Antibody substitutions against a tail fiber assembly protein

The target is the tail fiber assembly protein from Enterobacteriaceae: MVVNIILWDGEDNGFAKDIDGELIAIPEDIQVGIGWSYDGEKFTSPPEPNKTKEQLIQEANLEKEGRINSANEYMNSKQWPGKAAIGRLKGEELAQYNLWLDYLDALEAVDTSTAPEIDWPQQPE

The starting antibody Fv, with residues prefixed H: (heavy) or L: (light) and numbered sequentially along each chain: VH: QVQLVQSGAEVKKPGASVKVSCKAFGYTFTDDSMHWVRQAPGQGLEWVGWIRPDNGRTRYAQKFQGRVTMTRDTSISTAYMELSRLRSDDTAVYYCARGEYYRAWVFDSWGQGTMVTVSS VL: DIQMTQSPSSVSASVGDRVTIACQASQYLYNYLNWYQQRPGKAPQLLIYKVSNLESGVPSRFSGSGSGTDFTLTINSLQPEDFATYYCQQGSNLPLTFGGGTKLEIK

In silico complex, binder last:
Amino acid sequence: MVVNIILWDGEDNGFAKDIDGELIAIPEDIQVGIGWSYDGEKFTSPPEPNKTKEQLIQEANLEKEGRINSANEYMNSKQWPGKAAIGRLKGEELAQYNLWLDYLDALEAVDTSTAPEIDWPQQPE
Amino acid sequence: QVQLVQSGAEVKKPGASVKVSCKAFGYTFTDDSMHWVRQAPGQGLEWVGWIRPDNGRTRYAQKFQGRVTMTRDTSISTAYMELSRLRSDDTAVYYCARGEYYRAWVFDSWGQGTMVTVSS
Amino acid sequence: DIQMTQSPSSVSASVGDRVTIACQASQYLYNYLNWYQQRPGKAPQLLIYKVSNLESGVPSRFSGSGSGTDFTLTINSLQPEDFATYYCQQGSNLPLTFGGGTKLEIK
Repeated sequence: MVVNIILWDGEDNGFAKDIDGELIAIPEDIQVGIGWSYDGEKFTSPPEPNKTKEQLIQEANLEKEGRINSANEYMNSKQWPGKAAIGRLKGEELAQYNLWLDYLDALEAVDTSTAPEIDWPQQPE
Repeated sequence: QVQLVQSGAEVKKPGASVKVSCKAFGYTFTDDSMHWVRQAPGQGLEWVGWIRPDNGRTRYAQKFQGRVTMTRDTSISTAYMELSRLRSDDTAVYYCARGEYYRAWVFDSWGQGTMVTVSS
Repeated sequence: DIQMTQSPSSVSASVGDRVTIACQASQYLYNYLNWYQQRPGKAPQLLIYKVSNLESGVPSRFSGSGSGTDFTLTINSLQPEDFATYYCQQGSNLPLTFGGGTKLEIK
């Protein structure tokens, strides 16, 4: 498996002896990536997907925004913010609203740099 | 070829502890996560927890919180799961499974399983 | 925790049949639904990840579909090696949870 790709001028200055693994020259007319397989003759791409860590973080940020938006849409559909502002939210609905606000706070605090292995907060029941 | 090789079967009494090992081959151990999943005889699959080998961070299912410890030794590419205060309903096959970093929470490679039997 | 409900719990079928297996989640999973096959006495193996993507080496007779809370695994033209137990698994939230399994038996 391809574990690293380097730019190397081919000079024998001891570099090859320090590598733990096999050095294989990449033909100029093909692209090879980390995680590709090599059978001694040709490189084979891994199966889908091929997303980079940066792309995974970007997708996680979009997902975070989506979960936040869904929480706000749910709370707005119940008219909870308006009811709370004028003192009309009470009892079980007020308790639920507080749980959803805690959920929203937890969502805002999510660190997406651990993408794609993100521990998303659980939404209230 | 990715391969996860687990330690052998264990027979334990209630109240004891067990430590199962999972040695990884064919990939960079610290690039990906390791999960533990168990299966009681004739039953379905149950997630126990996971560890990030690069930094040792763990998460456990609430059911096991306080009884399970997941560790790793990156020098030998080996993950461990220790379960303490064993009870008869902990009798199960315990699997390790790899989670590739680019596919969140997808178990692409599994160990052969380790039978842990807890009986008095 | 997200509850995963598989149906049916078992199904009897013949080689060449088409079988569908349903998986239902207690909350929205987005696209975080995976399928595993477990042959008797063996570890589970990944079949499908993120609803509909076939794992490398999995035959095209397997397909996945669904969205949100309702998902389906379909096996077209069953082969002898397909008689196994199938599990769905959600990856939307920790703890990761599995369906109860569907045992596919030869008729």

Every structure and verdict here comes from computation, not measurement.

How does phenylalanine in place of L:Asn93 rate as a modification?

Result: Harmful to predicted binding. The asparagine hydrogen-bonds to target Arg67 and the backbone of Trp120 and Pro121. A phenyl ring cannot make these bonds, which may be why no reliable complex emerges.

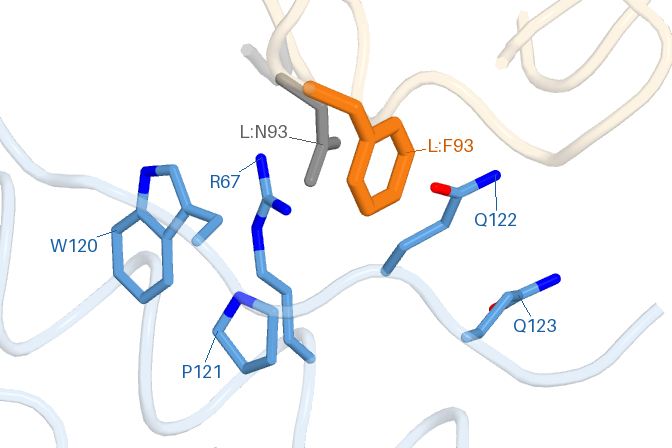
Phenylalanine (orange) replaces L:Asn93 (gray) near target Arg67, Trp120 and Pro121 (blue). These views use one predicted model apiece and draw its polar contacts as dashes; the text counts only contacts that most of the models share.

What do arginine in place of H:Ser33 and leucine in place of H:Ala104 do to binding?

Result: They are predicted to weaken it. The serine hydrogen-bonds to target Glu117, and the alanine rests against Pro116 and Glu117. Larger residues may crowd this loop, but the candidate's placement is uncertain and neither substitution is isolated here.

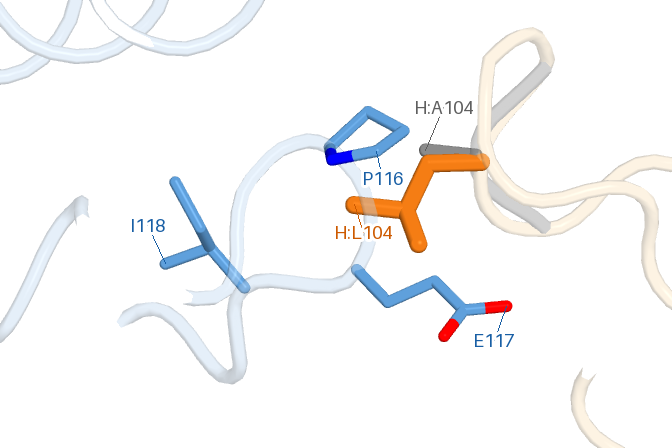
Leucine replaces H:Ala104, overlaid on the parent's pose beside target Pro116 and Glu117.

What does tryptophan in place of L:Tyr30 do to affinity for the target?

Result: Raises it, by prediction. Tyrosine lies against target Arg67, while tryptophan also covers Gly66. Glycine leaves the helix surface open, which probably suits the broader ring. This candidate becomes the parent sequence, the base for further substitutions until another outranks it.

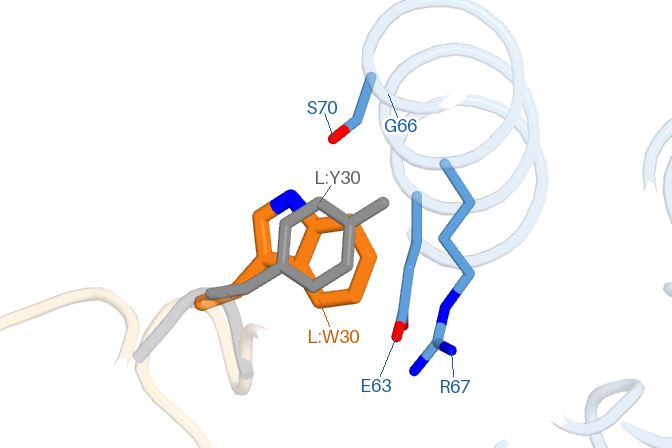
Tryptophan replaces L:Tyr30 near target Gly66 and Arg67.

How does lysine in place of H:Trp105 rate?

Result: Very harmful to modelled binding. Tryptophan presses against target Glu117. Lysine offers an opposite charge yet yields no dependable structure, suggesting that ring shape matters more here.

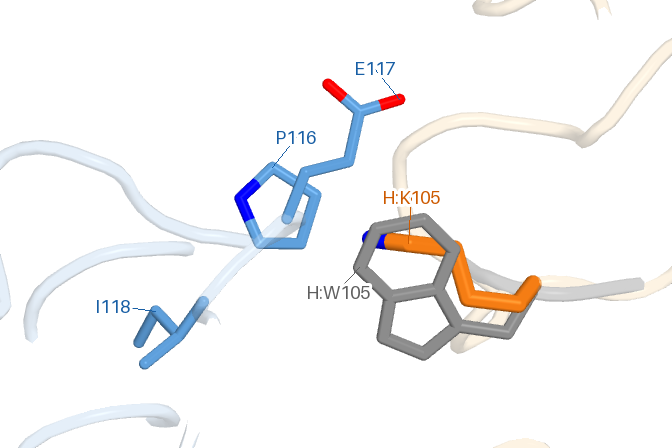
Lysine replaces H:Trp105, overlaid on the parent's pose beside target Glu117.

What does tyrosine in place of H:Arg59 do to binding?

Result: It greatly weakens predicted binding. Arginine forms a salt bridge with target Asp119. Neutral tyrosine cannot, a likely reason the antibody finds no clear placement.

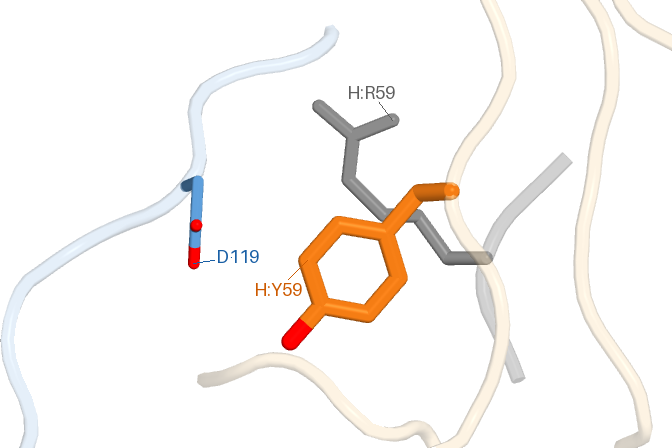
Tyrosine replaces H:Arg59 near target Asp119.

What do leucine in place of H:Arg52 and valine in place of H:Ala104 do to affinity?

Result: Lower it sharply, by prediction. Leucine cannot keep arginine's salt bridge to target Glu117, and valine adds bulk where alanine meets Pro116. Either could hurt, and the modelled complex is too uncertain to interpret.

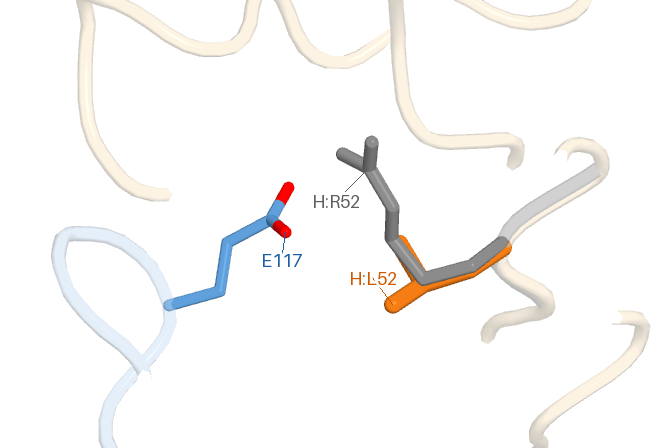
Leucine replaces H:Arg52, overlaid on the parent's pose beside target Glu117.

How does leucine in place of H:Ala104 rate on its own?

Result: Very harmful to computed binding. Alanine fits against target Pro116, whereas leucine gives no trustworthy arrangement. The space seems to admit only a small side chain, consistent with both earlier pairs that enlarge it.

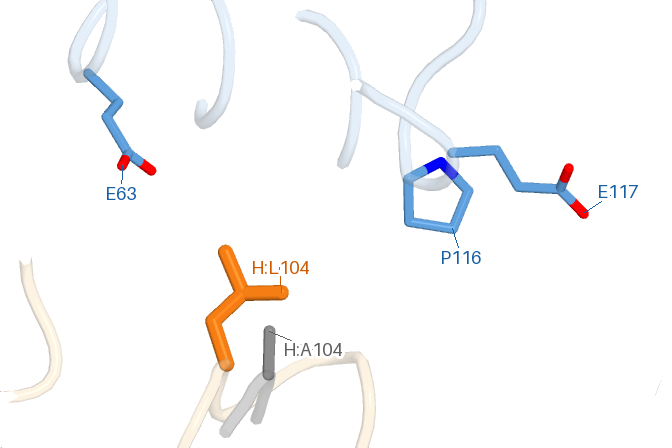
Leucine replaces H:Ala104 near target Glu63, Pro116 and Glu117.

What do asparagine in place of H:Gly99 and alanine in place of H:Val106 do to binding?

Result: They are expected to weaken it severely. Neither original residue consistently touches the target, and the new complex is unreliable, so contacts offer no explanation. The pair might reshape CDR-H3, the loop carrying H:Ala104 and H:Trp105.

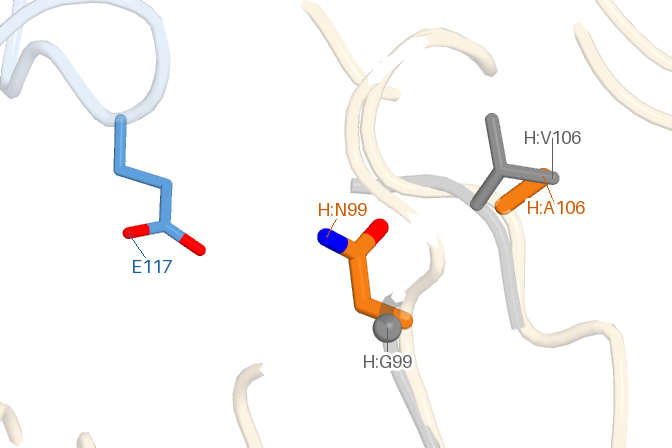
Asparagine and alanine replace H:Gly99 and H:Val106, overlaid on the parent's pose beside target Glu117.

What do histidine in place of H:Trp50 and phenylalanine in place of L:Ser92 do to affinity?

Result: Predicted affinity falls steeply. Tryptophan leans on target Glu117, and serine hydrogen-bonds to Arg67 through both side chain and backbone. The smaller ring, the lost hydroxyl or phenylalanine's bulk could each explain why no convincing complex forms.

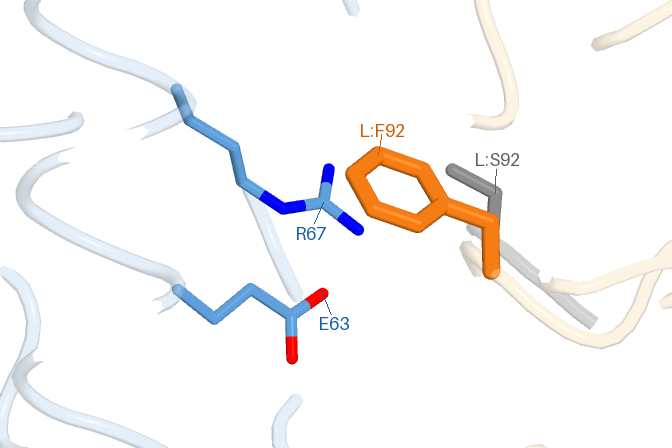
Phenylalanine replaces L:Ser92, overlaid on the parent's pose beside target Glu63 and Arg67.

How does threonine in place of L:Asn93 rate?

Result: Harmful, the prediction says. Placement becomes uncertain. Threonine is polar, but shorter and branched, and probably cannot reproduce the amide's bonds to target Arg67, Trp120 and Pro121.

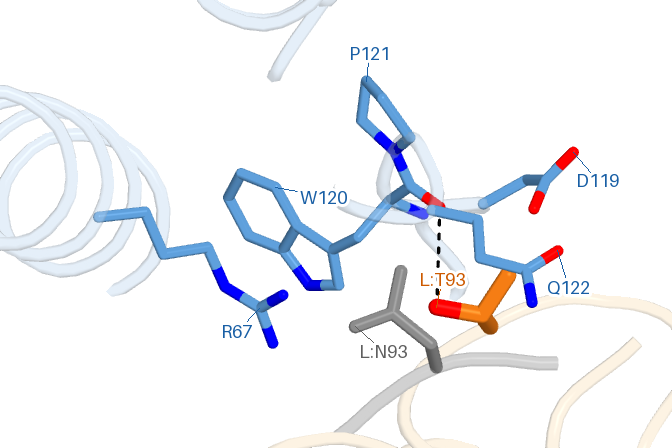
Threonine replaces L:Asn93 near target Arg67, Trp120 and Pro121.

What does isoleucine in place of L:Val51 do to binding?

Result: It strengthens predicted binding. Neither residue makes lasting contact with the target, so the gain is unexplained, though an indirect effect on nearby loops is possible. L:Ile51 joins the parent sequence.

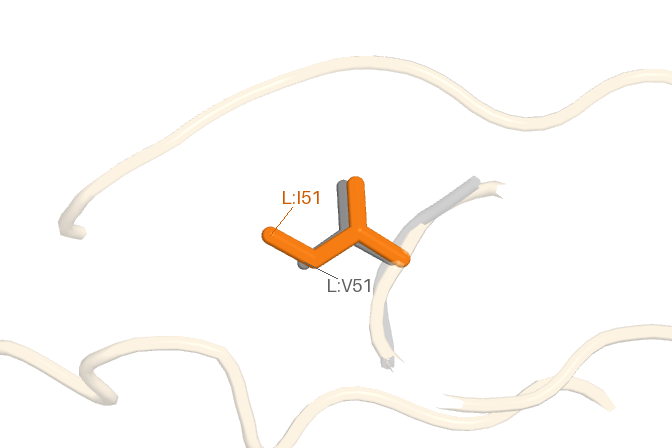
Isoleucine replaces L:Val51, with no target residue close enough to draw.

What does aspartate in place of L:Asn93 do to affinity?

Result: Lowers it greatly, as modelled. In this parent, asparagine bonds to the backbone of target Trp120 and Pro121. Aspartate has a similar shape but gives no credible complex, perhaps because it is charged and its side chain cannot donate hydrogen bonds.

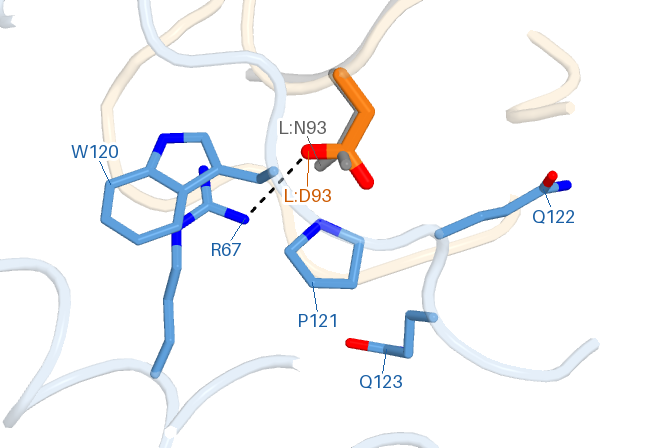
Aspartate replaces L:Asn93 near target Arg67, Trp120 and Pro121.

How do histidine in place of H:Tyr102 and glycine in place of L:Asn31 rate?

Result: Beneficial to predicted binding. Tyrosine touches target Asn50 and Leu56; histidine keeps Asn50 and hydrogen-bonds to the Lys51 backbone. Neither L:Asn31 nor L:Gly31 has a steady target contact. Elsewhere, H:Arg52 loses its packing against target Glu117, and a potentially repulsive approach between L:Lys50 and target Lys51 disappears. Credit cannot be divided, and both substitutions enter the parent sequence.

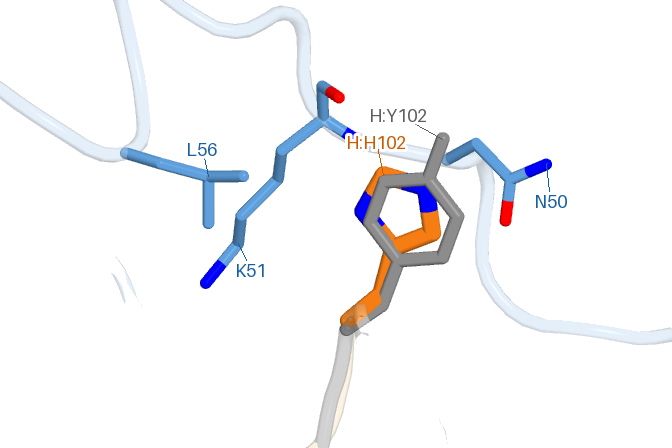
Histidine replaces H:Tyr102 near target Asn50, Lys51 and Leu56.

What does arginine in place of L:Trp30 do to binding?

Result: It greatly weakens computed binding. Tryptophan now covers target Gly66, Arg67 and Ser70. Arginine gains a salt bridge to Glu63 and hydrogen bonds to Ser70 and the Gly66 backbone, but brings positive charge beside Arg67. Although H:His102 gains a bond to target Asn50, H:Tyr101 loses its hold on Lys53, Ala115 and Pro116. Repulsion and these losses may outweigh the new bonds.

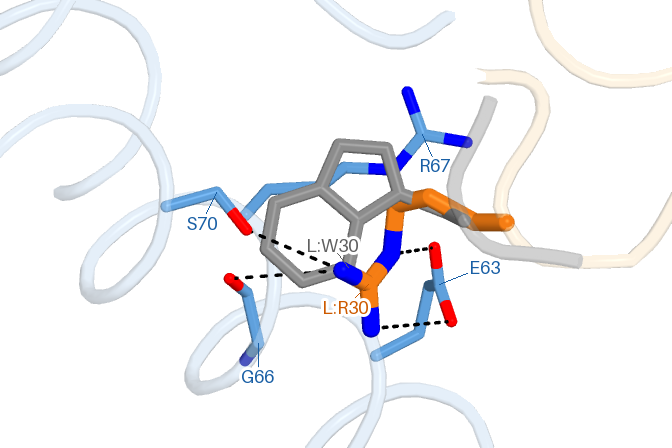
Arginine replaces L:Trp30 near target Glu63, Gly66, Arg67 and Ser70.

What do asparagine in place of H:Trp50 and aspartate in place of H:His102 do to affinity?

Result: Expected affinity drops sharply. Asparagine trades packing on target Glu117 for a hydrogen bond, and aspartate touches Leu56 instead of Asn50 and Lys51. H:Arg59 gains contacts with target Glu117 and Asp119, while H:Tyr101 again loses Lys53, Ala115 and Pro116. The losses apparently dominate, though neither substitution can be singled out.

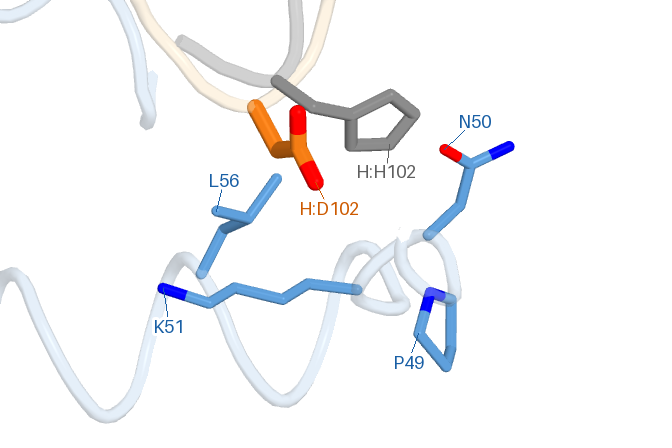
Aspartate replaces H:His102 near target Asn50, Lys51 and Leu56.

How does glutamate in place of L:Trp30 rate?

Result: Very harmful to predicted binding. Glutamate touches target Arg67 but leaves Gly66 and Ser70 uncovered, and H:His102 loses its bond to target Lys51. Complementary charge seems a poor exchange for a broad ring.

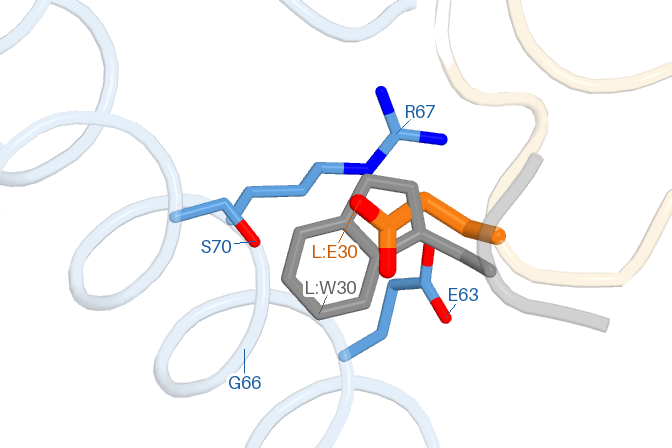
Glutamate replaces L:Trp30 near target Gly66, Arg67 and Ser70.

What do asparagine in place of H:Gly99 and tyrosine in place of L:Trp30 do to binding?

Result: They weaken modelled binding severely. Glycine's glancing contact with target Glu117 disappears, and tyrosine gives up Gly66 while bonding to Gln123. The antibody shifts: H:Arg52 regains packing on target Glu117, but hydrogen bonds from H:Ser33 to Glu117 and H:Tyr101 to Lys53 and Ala115 break. Earlier candidates cast suspicion on both substitutions, but their shares are unknown.

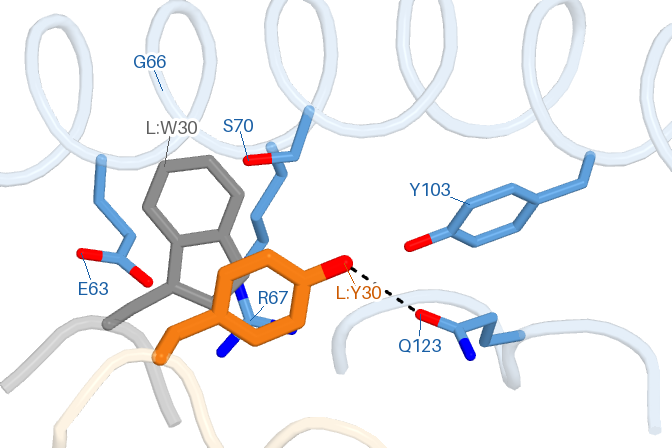
Tyrosine replaces L:Trp30 near target Gly66, Arg67, Ser70 and Gln123.

The best design carries L:Trp30, L:Gly31, L:Ile51 and H:His102, and its predicted binding ranks far above the start: VH: QVQLVQSGAEVKKPGASVKVSCKAFGYTFTDDSMHWVRQAPGQGLEWVGWIRPDNGRTRYAQKFQGRVTMTRDTSISTAYMELSRLRSDDTAVYYCARGEYHRAWVFDSWGQGTMVTVSS VL: DIQMTQSPSSVSASVGDRVTIACQASQYLWGYLNWYQQRPGKAPQLLIYKISNLESGVPSRFSGSGSGTDFTLTINSLQPEDFATYYCQQGSNLPLTFGGGTKLEIK

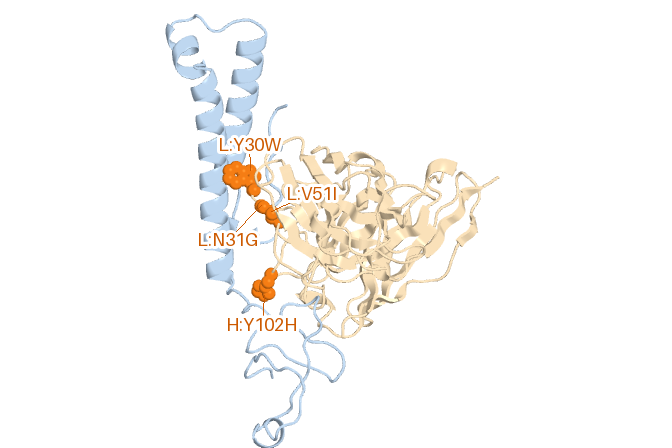
The final complex shows the target in pale blue, the binder in pale orange and the changed side chains as orange spheres.

The predictions favor a binder that meets target Glu117 and Asp119 with the positive charges of H:Arg52 and H:Arg59. Around Glu117 they favor the rings of H:Trp50 and H:Trp105, the hydroxyl of H:Ser33 and the small H:Ala104. H:Tyr101 and H:His102 add rings that both pack and hydrogen-bond to the target's backbone.

At the target helix around Arg67, they favor a broad aromatic, L:Trp30, alongside the small polar L:Ser92 and the amide of L:Asn93, which also reaches the backbone of target Trp120 and Pro121. They disfavor exchanging interface tryptophans for charged residues, removing either arginine, enlarging H:Ala104, replacing L:Asn93 and, less certainly, giving H:Gly99 a side chain.